Nanobody substitutions against a Shimazuella DUF2487 family protein

The nanobody covers a surface of helices and loops on a DUF2487 family protein from Shimazuella, where charged side chains mix with aliphatic and aromatic ones. All structures and binding effects here are computed rather than measured.

Target sequence: MRLLEKKETNWSTIAPYLDTLLLPVYHYQMVQKELYLEEASLIEYITEELEKRLIGRMLLLPAYSMIGNDYKLLQCMVDNAKKELVHSGFHYTFLVILEGNWEENSLNTPFHLLTVKKEAEKEMELERLYEEVLQIWQSA

Starting nanobody: EVQLVESGGGQVETGGSLRLSCQASGSLLDFYNVAWFRQRPGKEREFVATILIKIDSKTYGSSVKGRFTISRDNAKSTVYLQMNSLKPEDTAVYYCYAYQPGQESWGQGTQVTVSS

Numbering is sequential along each chain, with no antibody scheme applied.

The first variant changes tyrosine 32 to phenylalanine in CDR1. The starting design has no reliable placement on the target, so the tyrosine's contacts are unknown. The substitution is predicted to improve binding, making this the working design. Phe32 rests against target Arg53 and Tyr130, a patch that seems to prefer a ring without a polar hydroxyl.

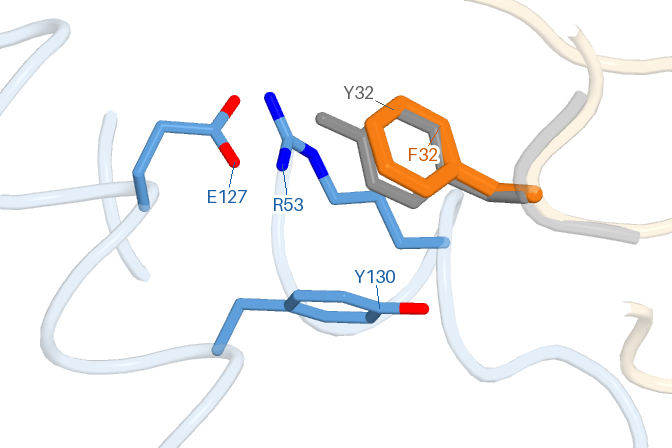
Tyrosine 32 (old side chain, gray) to phenylalanine (new, orange), with target Arg53, Glu127 and Tyr130 in blue. Only one of the repeated predictions is pictured each time, with dashes for its possible hydrogen bonds; some don't hold up in repeat predictions, and the text doesn't count them.

Changing leucine 52 to isoleucine alters a CDR2 residue that touches target Leu54. This is predicted to impair binding, so leucine stays. Isoleucine reaches both target Leu54 and Trp137, and the contacts alone do not explain the setback.

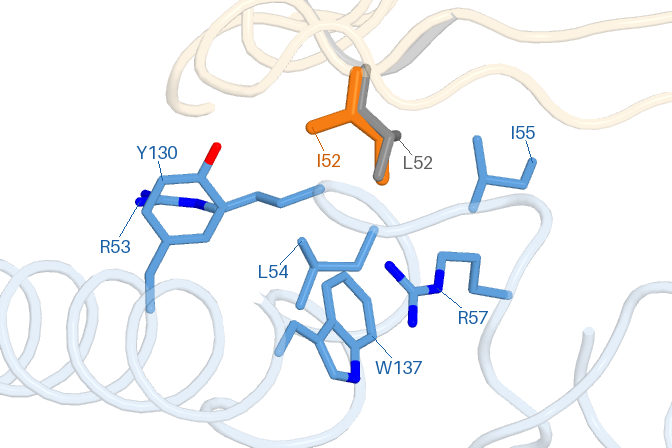
Leucine 52 to isoleucine, with target Leu54 and Trp137.

The next variant combines phenylalanine 32 to tyrosine, leucine 52 to phenylalanine and lysine 54 to arginine. Phe32 touches target Arg53 and Tyr130, Leu52 meets target Leu54, and Lys54 in CDR2 forms a salt bridge with target Glu131 while lying against Leu134. Together they are predicted to impair binding severely and are dropped. No dependable pose emerges, and the blame cannot be divided.

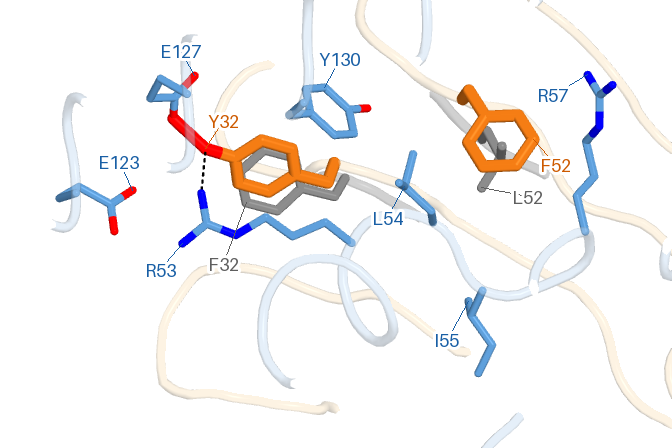
Leucine 52 to phenylalanine and phenylalanine 32 to tyrosine, with target Arg53, Leu54 and Tyr130.

In CDR3, proline 101 to lysine replaces a residue with no persistent target contact. It is predicted to improve binding and joins the working design. Lysine has no lasting partner either, so any reason, such as loop flexibility or long-range charge attraction, is conjecture.

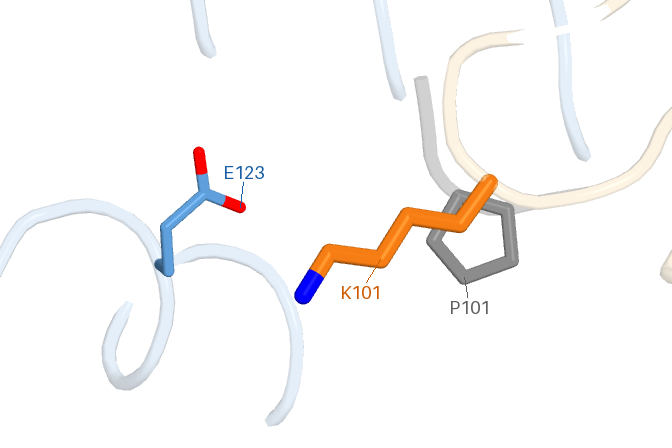
Proline 101 to lysine, with target Glu123.

Phenylalanine 32 to leucine comes with isoleucine 55 to tryptophan in CDR2 and tyrosine 99 to phenylalanine in CDR3. Phe32 contacts target Arg53 and Tyr130, and binder Ile55 touches target Leu134 and Gln138. Tyr99 hydrogen-bonds to target Glu49 and lies against Lys52 and Arg53. The combination, predicted to impair binding greatly, is discarded. It cannot be placed with confidence, leaving no contacts to interpret.

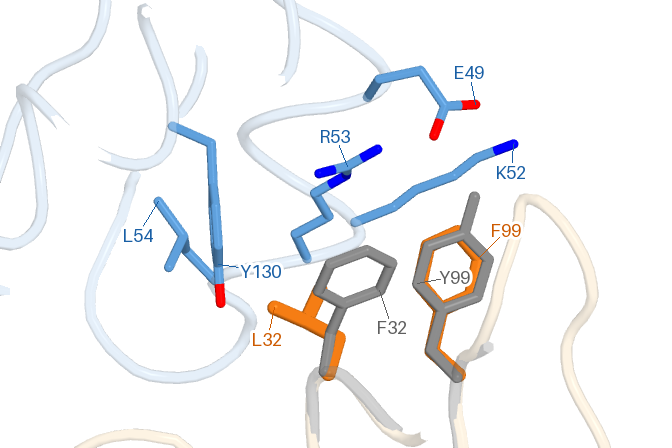
Tyrosine 99 to phenylalanine and phenylalanine 32 to leucine, overlaid on the earlier pose, with target Glu49, Arg53 and Tyr130.

Alone, tyrosine 99 to phenylalanine removes the hydroxyl from the residue bonded to target Glu49. This is predicted to impair binding sharply, and tyrosine remains. The variant has no reliable pose, suggesting that the hydrogen bond helps anchor CDR3.

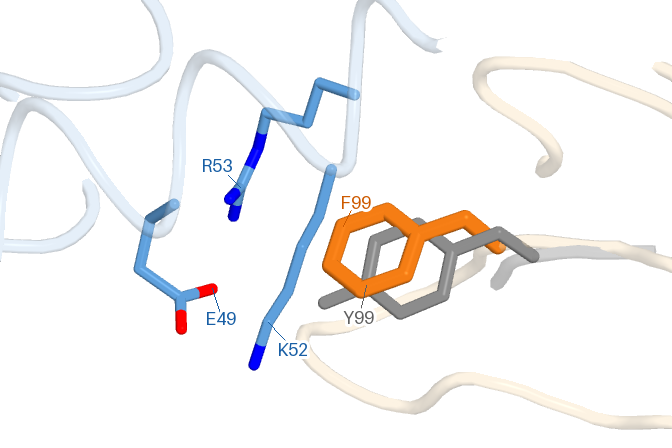
Tyrosine 99 to phenylalanine, with target Glu49, Lys52 and Arg53.

Phenylalanine 32 to leucine, by itself, replaces the ring lying on target Arg53 and Tyr130. Leucine is predicted to impair binding heavily and is not kept. Placement is again uncertain, perhaps because a smaller, branched side chain cannot match a flat ring against arginine and tyrosine.

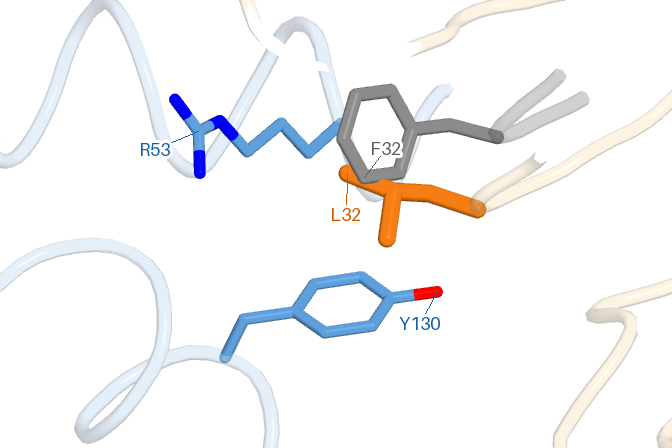
Phenylalanine 32 to leucine, with target Arg53 and Tyr130.

Leucine 52 to phenylalanine enlarges a side chain that now touches target Leu54 and Trp137. The working design keeps leucine, as the change is predicted to impair binding markedly. The ring adds target Ile55 and Arg57 to those contacts, while binder Thr59 loses target Gly56. Its bulk may shift the neighboring interface.

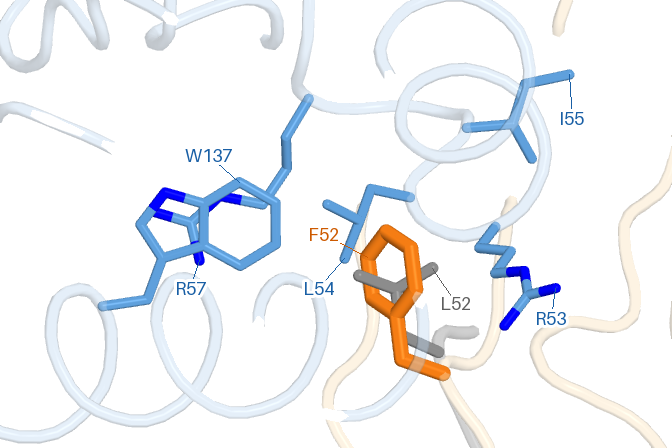
Leucine 52 to phenylalanine, with target Leu54, Ile55, Arg57 and Trp137.

Further along CDR2, serine 57 to tyrosine replaces a hydrogen-bond partner of target Arg57. Tyrosine is predicted to improve binding and is carried forward. It packs against that arginine, as binder Leu52 now does, and binder Thr59 gains a hydrogen bond to the target Gly56 backbone. An aromatic face probably suits arginine's flat, charged end.

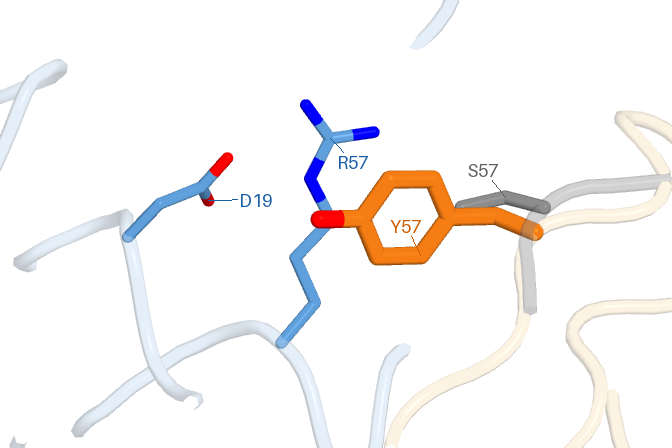
Serine 57 to tyrosine, with target Asp19 and Arg57.

Tyrosine 57 to glutamine exchanges the ring on target Arg57 for a flexible amide. The exchange is predicted to impair binding and is set aside. Glutamine hydrogen-bonds to the arginine, but the contacts just gained by binder Leu52 and Thr59 disappear. Packing appears more useful here than a hydrogen bond.

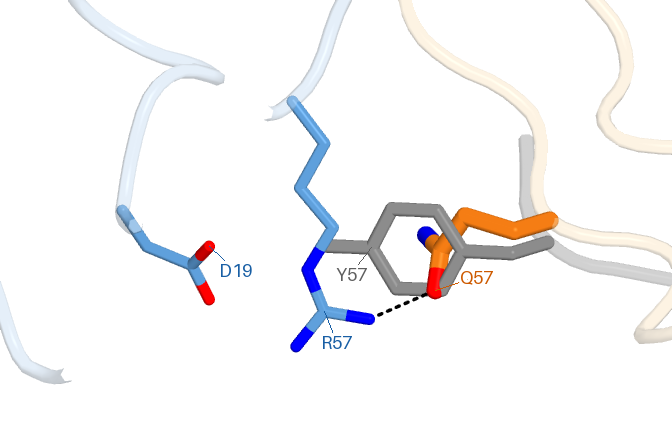
Tyrosine 57 to glutamine, with target Asp19 and Arg57.

Another variant joins lysine 54 to arginine, threonine 59 to serine in CDR2 and glycine 102 to aspartate in CDR3. Lys54 pairs with target Glu131 and touches Leu134, Thr59 sits on target Tyr17 and Gly56, and Gly102 has no regular partner. The set is predicted to improve binding, and all three enter the working design. Arg54 preserves lysine's contacts, Ser59 hydrogen-bonds to the backbones of both its target neighbors, and binder Thr50 gains a bond to the target Ile55 backbone. Asp102 lies near the like-charged target Glu49. The added bonds may outweigh that repulsion, but no single substitution can be credited.

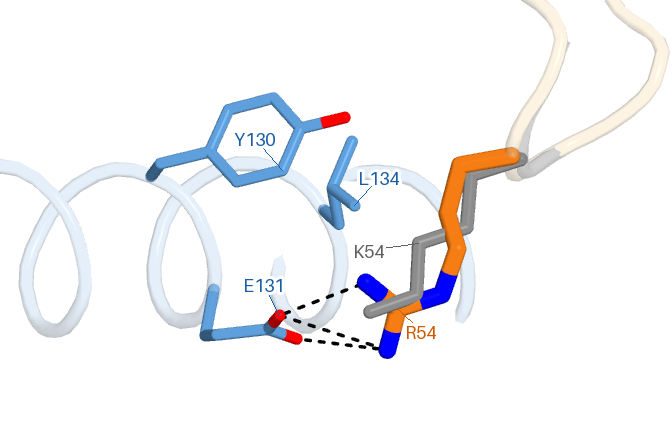
Lysine 54 to arginine, with target Glu131 and Leu134.

On this background, tyrosine 99 to phenylalanine again alters the partner of target Glu49. It is predicted to impair binding strongly and is rejected. The ring still lies on target Lys52 and Arg53, but the hydrogen bond is gone and binder framework residues Phe37 and Phe47 lose contacts. The hydroxyl may help seat the whole nanobody.

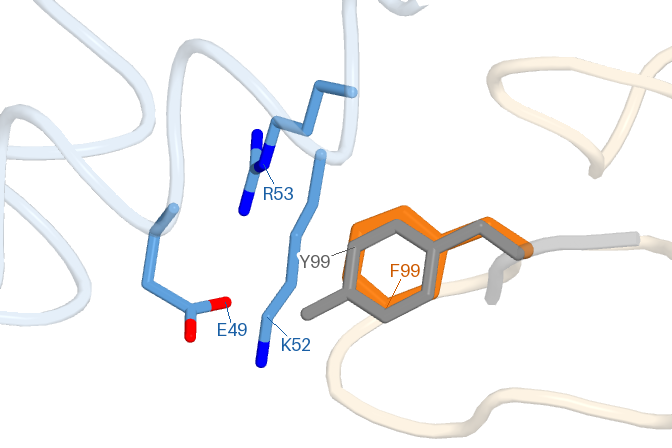
Tyrosine 99 to phenylalanine, beside target Glu49, Lys52 and Arg53.

Serine 59 to tryptophan puts a large ring where serine bonds to the backbones of target Tyr17 and Gly56. Because it is predicted to impair binding, serine stays. Tryptophan instead touches target Leu54, Arg57 and Trp137 and bonds to the target Ile55 backbone, while binder Phe32, Asn33 and Thr50 lose contacts. Making room for it probably disturbs the fit elsewhere.

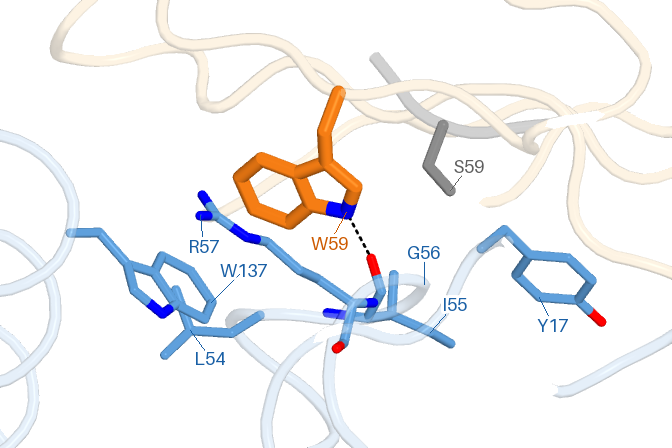
Serine 59 to tryptophan, with target Tyr17, Leu54, Arg57 and Trp137.

Serine 59 to phenylalanine replaces the same backbone-bonding residue with a nonpolar ring. This variant is predicted to impair binding severely and is dropped. It yields no trustworthy pose. Size alone cannot explain why it fares worse than tryptophan, though its side chain's inability to hydrogen-bond may contribute.

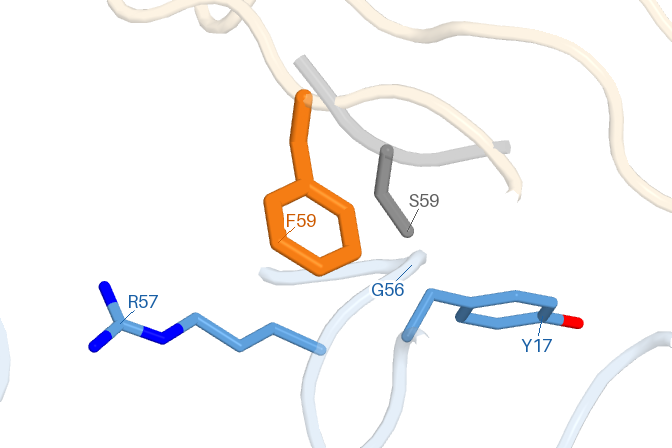
Serine 59 to phenylalanine, with target Tyr17, Gly56 and Arg57.

In CDR3, tyrosine 97 to glutamate changes a residue resting on target Ile55. Glutamate is predicted to impair binding, so tyrosine is retained. The acid finds no stable contact, and binder Phe37 and Phe47 lose packing. A charged group is likely a poor match for that nonpolar isoleucine.

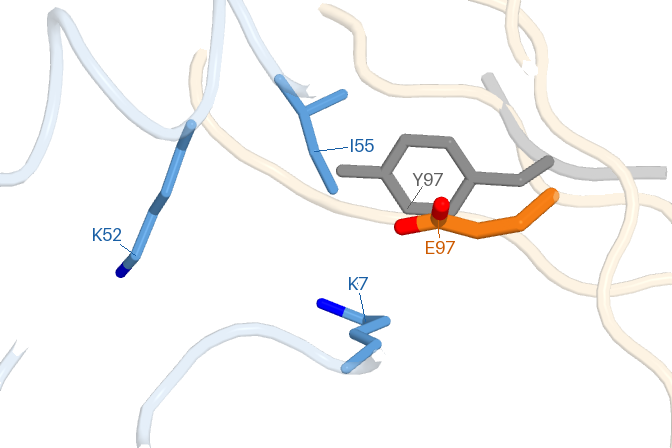
Tyrosine 97 to glutamate, with target Lys7, Lys52 and Ile55.

Leucine 52 to threonine, serine 59 to glycine and aspartate 102 to tyrosine arrive together. Leu52 touches target Leu54 and Arg57, Ser59 bonds to target Tyr17 and Gly56, and Asp102 sits near target Glu49. The trio is predicted to impair binding greatly and is not adopted. Tyr102 bonds to target Tyr45 and packs against it and Glu49, but Thr52 only grazes target Leu54 and Gly59 holds no contact. The CDR2 losses may outweigh the new packing.

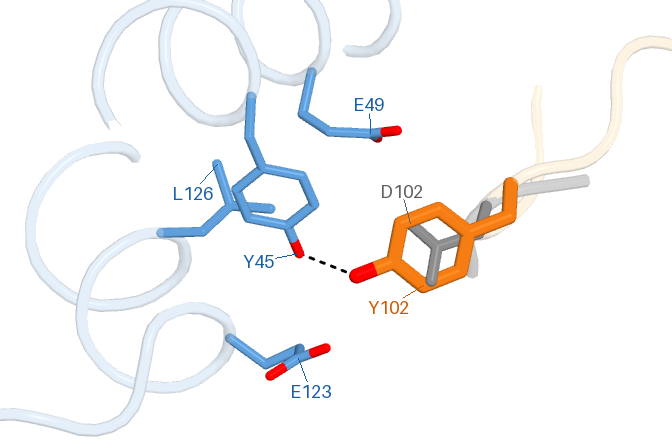
Aspartate 102 to tyrosine, with target Tyr45 and Glu49.

Phenylalanine 32 to tyrosine, tyrosine 57 to serine and serine 59 to threonine restore starting residues. On the target, the outgoing residues contact Arg53 and Tyr130, Arg57, and the Tyr17 and Gly56 backbones, respectively. The reversion is predicted to impair binding sharply and is discarded. Tyr32 gains hydrogen bonds to target Arg53 and Glu127, but Ser57 scarcely reaches target Arg57, and Thr59 lacks the bond to target Tyr17. The new bonds apparently do not compensate, though the effects are not separated.

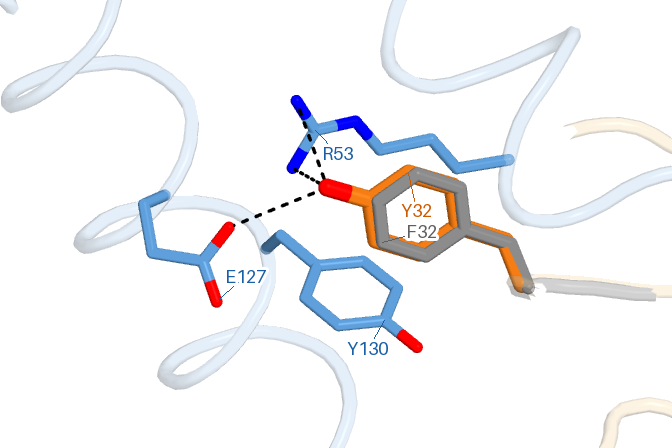
Phenylalanine 32 to tyrosine, with target Arg53, Glu127 and Tyr130.

The best design overall carries Phe32, Arg54, Tyr57, Ser59, Lys101 and Asp102. Together these are predicted to improve binding greatly over the start, with a confidently modelled interface.

Final nanobody: EVQLVESGGGQVETGGSLRLSCQASGSLLDFFNVAWFRQRPGKEREFVATILIRIDYKSYGSSVKGRFTISRDNAKSTVYLQMNSLKPEDTAVYYCYAYQKDQESWGQGTQVTVSS

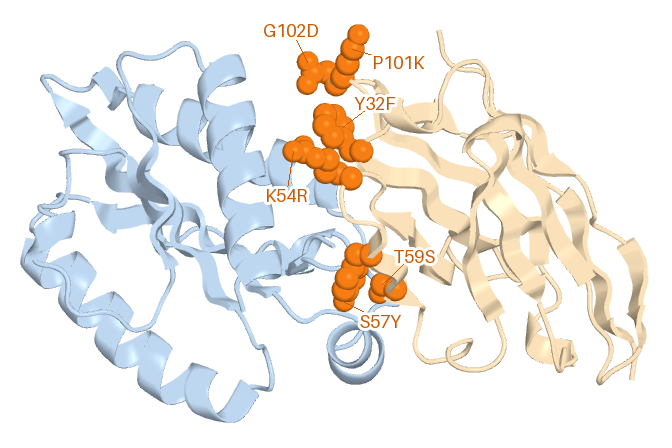
The final complex, with the target pale blue, the binder pale orange and side chains that differ from the start as orange spheres.

The predictions favor aromatic rings against the target's arginines: phenylalanine at binder position 32 for Arg53, and tyrosine at 57 for Arg57. They also favor tyrosine at 99, with its hydroxyl available to target Glu49, and tyrosine at 97 over target Ile55. Leucine suits position 52, against target Leu54, and a small hydroxyl side chain suits 59, where it bonds to the target backbone. A positive residue at 54 pairs with target Glu131, although arginine's own benefit is unresolved, as is that of Asp102. Lysine at 101 is favored without a direct contact.

The predictions argue against tyrosine or leucine at 32, isoleucine or phenylalanine at 52, serine or glutamine at 57, large rings at 59, glutamate at 97 and phenylalanine at 99. Extra contacts at one position are a poor guide when packing is lost elsewhere.